# A minibinder for cytochrome c oxidase assembly factor 4

The target is the mitochondrial cytochrome c oxidase assembly factor 4 homolog of jawed vertebrates. Its binding site is largely helical, with methionines, aliphatic side chains and aromatic rings lying among polar and charged groups.

Target sequence: MSTPSPHDRSQRPGADQEEDPVDQMISRTGCGELHYAVQDCMAEHQDWRRCQGQVQTFKDCMATFQKARKEQLMKQANAPPTQSA

Starting minibinder, 88 residues: PSAAEIRRELEEAKRKVEDALRRYGSRMSDEGRRILRRLLEKIESSIELVPRNQEMAWFNVALLIILLNIAAEELGVPELVMEMPPSQ

Folding the sequences together gives this model.
């Protein structure tokens, strides 16, 4: 039993989530764990009403990401003098 | 929100995705097209849900709009951007 390899086996493509490119896109926003929490809750309860807390937290994360991204894009396109952050 | 308002939002989202696929699909990566087609499937499923579970369909509208706005950034297609409906 040799020491664990420095290879990260979790990096291998072909995971169960590869089939849904929307989930991969969400993961890039930083809200992916919250999206998984919603999916897990829905799979366990099969009732979105019991998962409203997770749903609200996910929606808030995504809305925050979009608001920040929209502001950043607008500043880059229209008002370059205030691009410093 | 009424069922008619929910359906109208979903149909607008559907039209944006279909238009993006038609105008940019051949210049888009395979991954980009798969994202848009998956979103289209989710939109169509939500339209069918409206008469059966209006509250879930309403939740899906908000989620789909967020997803469209992310896709607009990821794919460089600003025409996918959709405004969140008025809170009702």

The binder initially lays its second helix against target D20, P21, V22 and M25, while its third helix extends from target W48 past F58 to M62 and M25. Each variant is compared with the parent sequence, the best design up to that point. All structures and effects on binding are computer predictions, not measurements.

## K to G at position 42, E to D at position 73

This variant scores level with the parent sequence, which is kept. Glycine gives up the lysine's salt bridge to target D20 and its contact with V22, while the aspartate pairs with target R69. The loss and gain may cancel, or both may matter little.

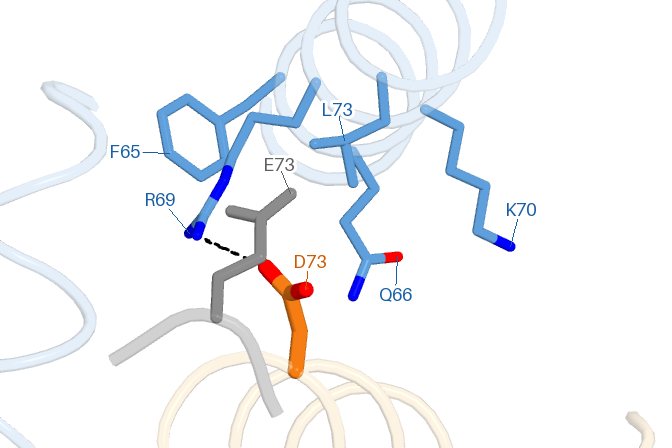
E to D at position 73 near target R69, with the old side chain gray, the new one orange and target residues blue. Here and below, any dashes link polar atoms that lie close in one sampled model; the text follows the consensus of the predictions, so the two can differ.

## K to Y at position 42, I to T at position 70

These substitutions are expected neither to help nor to hurt, and are not retained. Tyrosine still meets target V22 but cannot form the salt bridge to D20. Threonine, though smaller and more polar than isoleucine, preserves contact with target M25 and M62.

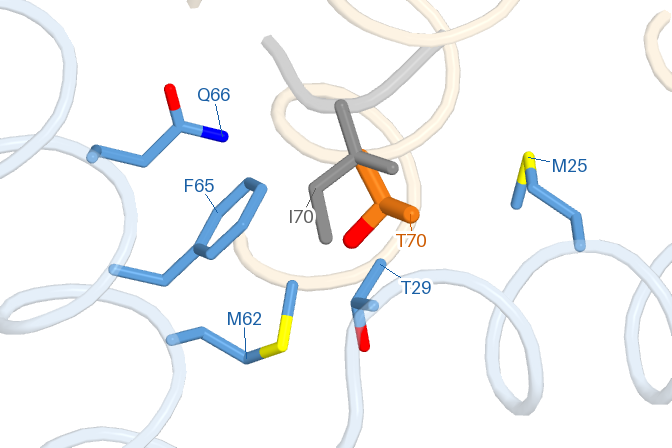
I to T at position 70, beside target M25 and M62.

## R to S at position 38, L to I at position 63

The result is about the same, so the parent sequence stands. Arginine lies along target D20, P21 and V22, whereas the short serine touches P21 and hydrogen-bonds to D20, perhaps compensating for lost packing. Isoleucine, like leucine, rests on target F58.

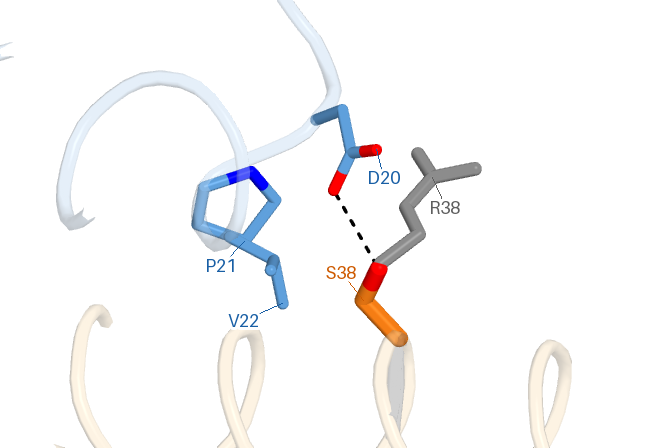
R to S at position 38 near target D20, P21 and V22, with the old binder overlaid on the new pose.

## M to F at position 56, I to T at position 66

This pair makes no appreciable predicted difference and is set aside. Phenylalanine takes over the contact with target M42, and threonine that with target M62. Both positions keep their partners, which may explain the tolerance.

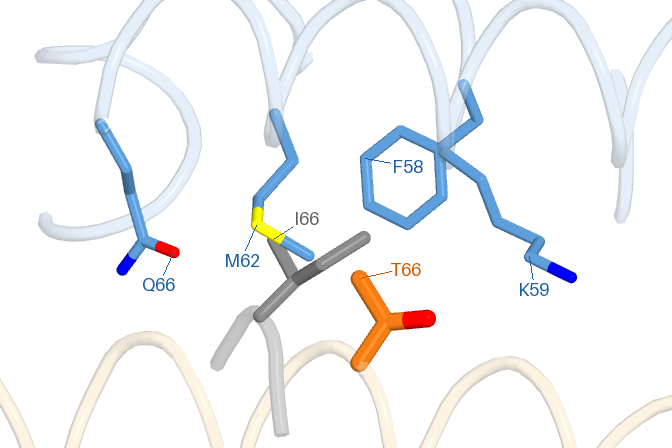
I to T at position 66, with target F58, K59 and M62.

## E to K at position 55, L to F at position 63

The variant scores alongside the parent sequence and does not replace it. Lysine stays against target W48, but the charge reversal removes the salt bridge to R49. Phenylalanine reaches beyond target F58 to H35 and V38, with no net benefit for the pair.

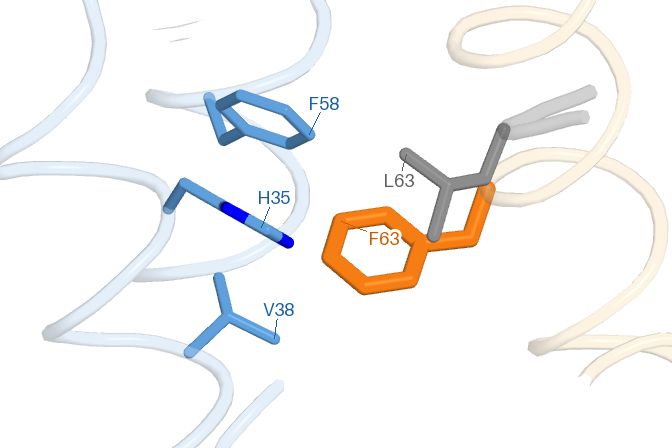
L to F at position 63, among target H35, V38 and F58.

## E to S at position 55, A to M at position 62

Together these substitutions are expected to help, and the variant becomes the parent sequence. Serine loses the salt bridge to target R49 and only grazes W48. Methionine, however, reaches that tryptophan, where alanine had no stable partner, and binder W58 joins it. Better burial of the target's indole ring is a plausible cause, although neither substitution is tested alone.

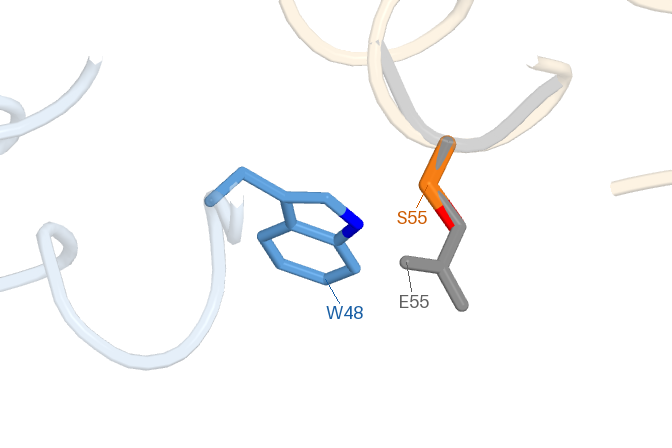
E to S at position 55 near target W48, with the old binder overlaid on the new pose.

## E to Q at position 31, S to W at position 55

This variant scores below the parent sequence and is dropped. Neutral glutamine loses the salt bridge to target R28, and the new tryptophan presses on target W48, which serine hardly reached. The binder shifts, and its W58 and F59 leave W48, suggesting that bulk at position 55 displaces useful packing.

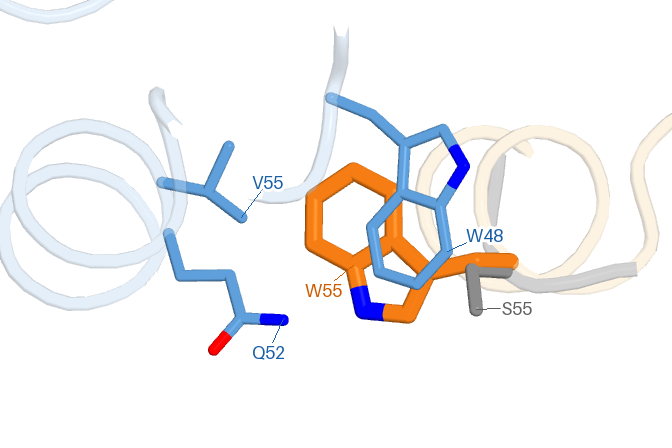
S to W at position 55 near target W48, Q52 and V55, with the old binder overlaid on the new pose.

## L to F at position 63, A to Y at position 71

The combination is expected to hurt and is not kept. Phenylalanine retains target F58 and adds I26 and H35. Tyrosine meets target M25 as alanine did, but binder E74 loses that contact. Since phenylalanine was tolerated in an earlier pairing, crowding by tyrosine is the likelier, though unproven, cause.

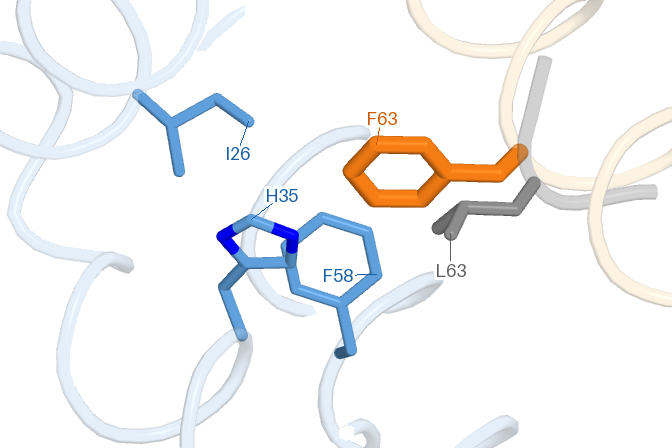
L to F at position 63, with target I26, H35 and F58.

## E to A at position 73

Alanine scores about the same, and glutamate stays. The shortened side chain largely withdraws from target Q66, while binder E74 gains contact with target F65. Position 73 appears to contribute little here.

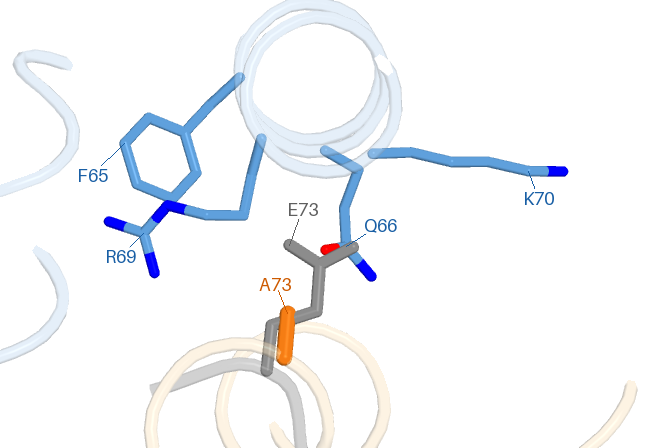
E to A at position 73, near target F65, Q66 and R69.

## I to T at position 35

Threonine scores below the parent sequence, so isoleucine is retained. Isoleucine fits against target P21 and M25, which threonine only brushes. The binder shifts, losing the salt bridge from its E31 to target R28 and other contacts. This nonpolar patch probably needs a substantial hydrophobic side chain to hold the second helix in place.

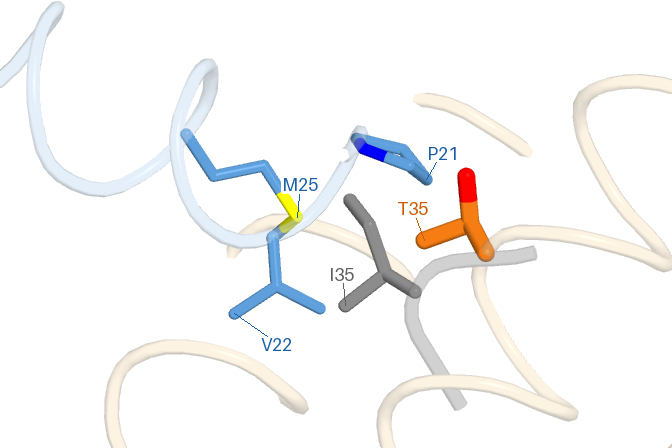
I to T at position 35, facing target P21, V22 and M25.

## K to Y at position 42

On its own, this substitution is predicted to be neutral and is not adopted. Tyrosine now makes no lasting contact, so the lysine's salt bridge to target D20 and its packing against V22 both seem dispensable.

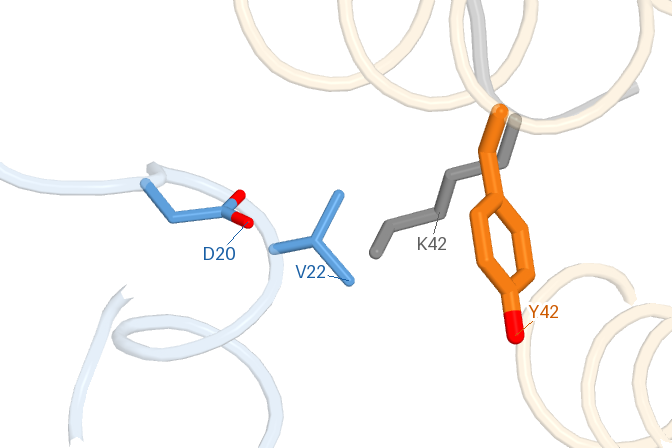
K to Y at position 42, near target D20 and V22.

## E to R at position 31

The variant scores on a par with the parent sequence, which remains. A salt bridge to target R28 gives way to two neighboring positive charges. The contacts alone do not explain why this is tolerated, though water may screen the repulsion.

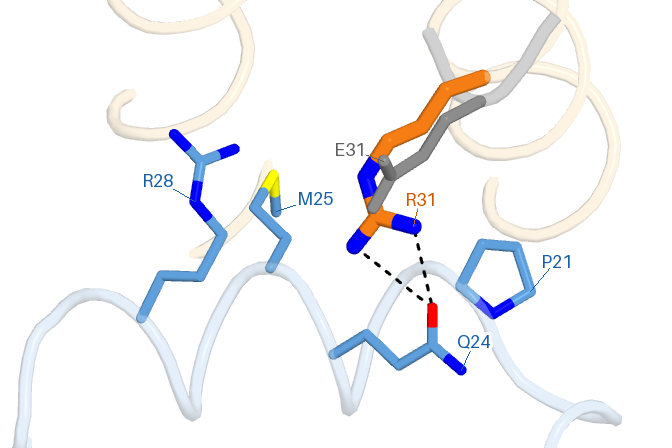
E to R at position 31, beside target Q24 and R28.

## I to N at position 70

Asparagine scores far above the parent sequence and is carried forward. It touches target M25 and M62, as isoleucine did, but no longer Q66. Elsewhere, binder P1 meets target W48, binder S55 hydrogen-bonds to the W48 backbone, and binder M62 reaches target V55, while binder F59 leaves W48. The local contacts do not explain so large a gain; better seating of the whole helix may contribute.

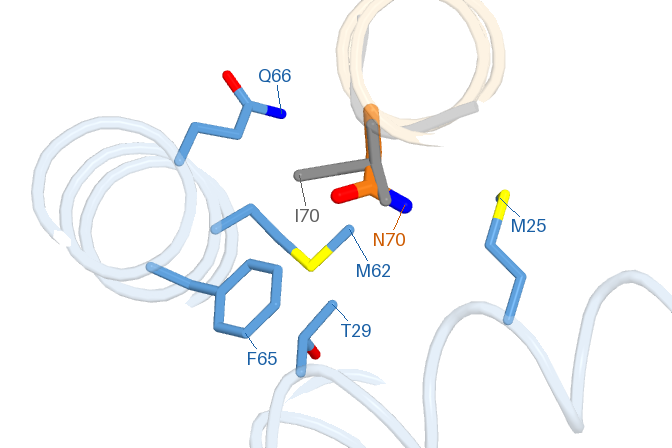
I to N at position 70, among target M25, M62 and Q66.

## I to K at position 66

This substitution is expected to hurt greatly and is rejected. Isoleucine lies against target F58, K59 and M62, whereas lysine only skims K59. The newly gained contacts of binder P1, S55 and M62 also disappear. A charged amine is probably costly on this largely nonpolar surface, especially beside another lysine.

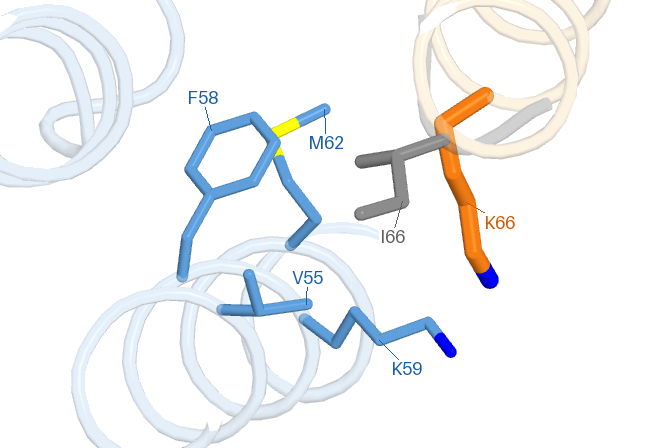
I to K at position 66, facing target F58, K59 and M62.

## K to W at position 42

Tryptophan scores below the parent sequence and is discarded. It trades the lysine's contact with target V22 for a glancing one with H35, and binder L67 also loses V22. Because variants with glycine or tyrosine were tolerated, disturbance by the large ring is a likelier cause than the absence of lysine.

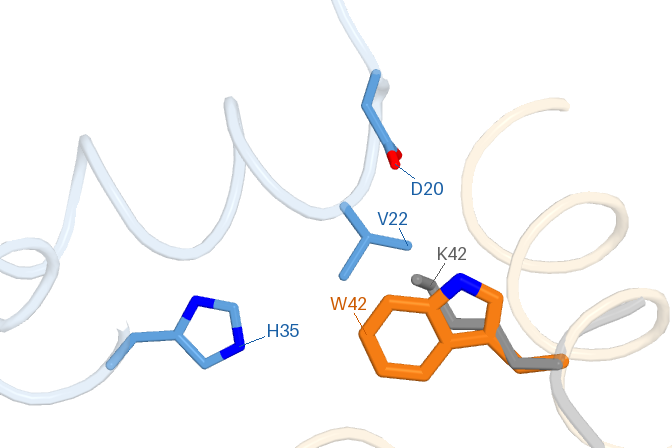
K to W at position 42, with target D20, V22 and H35.

## E to H at position 74

Histidine is expected to hurt, so glutamate remains. In this parent sequence, glutamate forms a salt bridge with target R28. The mostly uncharged histidine lies against target M25 instead, and binder L67 loses that methionine. Both the missing ion pair and the disturbed packing could contribute.

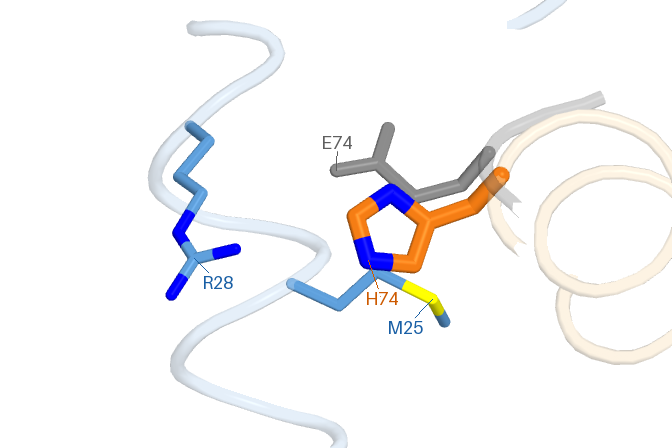
E to H at position 74, near target M25 and R28.

## I to A at position 35, N to S at position 70

This variant scores far below the parent sequence and is dropped. Alanine keeps target P21 but falls short of M25. Serine hydrogen-bonds to target Q66 but leaves M25 and M62. Uncovering M25 from both helices may explain the penalty, which cannot be apportioned between the substitutions.

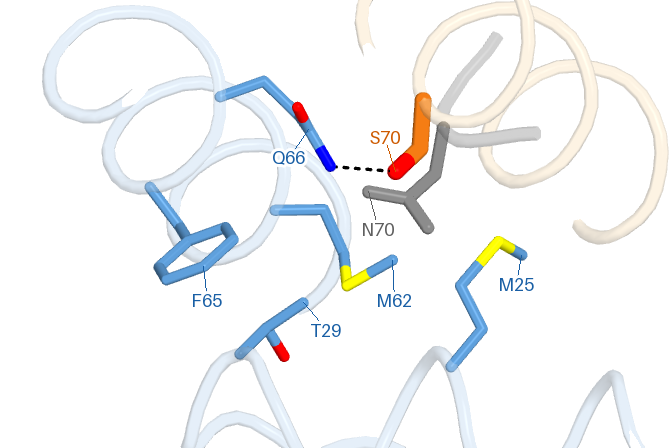
N to S at position 70, with target M25, M62 and Q66.

## E to V at position 31, I to E at position 66

The pair is expected to hurt, and the parent sequence stands. Valine loses only the faint contacts that position 31 had. Glutamate at position 66 keeps target F58 and K59 but loses target M62. As with lysine, the result suggests that charge suits this position poorly.

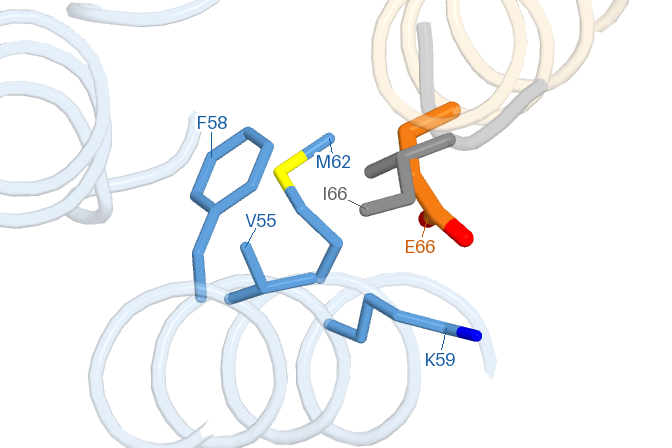
I to E at position 66, facing target F58, K59 and M62.

## W to M at position 58

Methionine scores above the parent sequence and is kept. Both side chains rest against target W48, and binder N70 now gains contact with target Q66. The flexible methionine may fit the indole more easily than a rigid ring does, but the contacts leave the reason open.

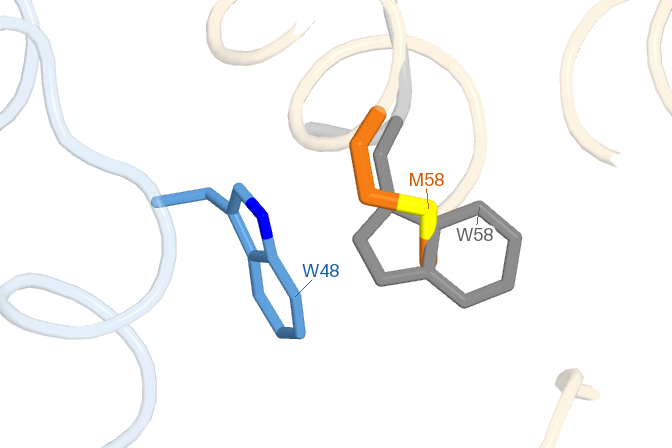
W to M at position 58, beside target W48.

## The resulting design

The best design scores far above the start. It carries E to S at position 55, W to M at position 58, A to M at position 62 and I to N at position 70, and its interface is predicted with confidence.

Final sequence: PSAAEIRRELEEAKRKVEDALRRYGSRMSDEGRRILRRLLEKIESSIELVPRNQSMAMFNVMLLIILLNNAAEELGVPELVMEMPPSQ

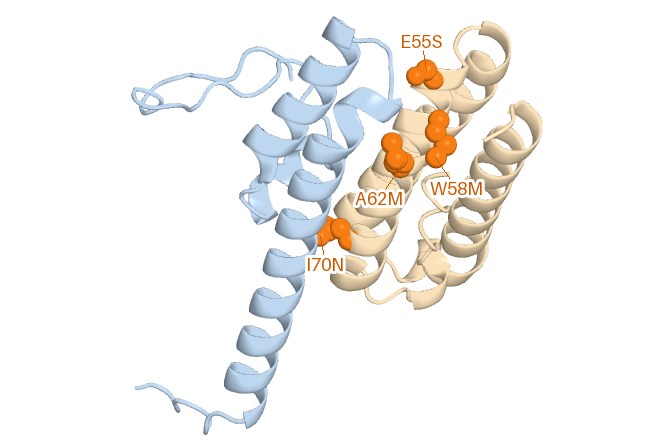
The final complex, with the target pale blue, the binder pale orange and side chains that differ from the start as orange spheres.

## What this target wants from a binder

The predictions favor hydrophobic coverage of three neighboring patches. Binder I35, L39 and L67 cover the surface around target P21, V22 and M25. Binder F59, L63 and I66 span target V38, M42, F58 and M62. At target W48, the preferred arrangement is flexible methionines at binder positions 58 and 62, with a small serine at 55 bonding to the target backbone.

Polar preferences are specific. Asparagine is strongly favored at binder position 70, where it hydrogen-bonds to target Q66 in the final model, yet variants containing threonine or serine there show no gain. Glutamate is preferred to histidine at binder position 74, opposite target R28, whereas the charges at binder positions 31, 42 and 73 appear dispensable where tested.

The predictions argue against charge at binder position 66, a smaller or polar residue at 35, and tryptophan at 42. Less certainly, because they appear only in paired substitutions, large aromatic rings at 55 and 71 are also disfavored.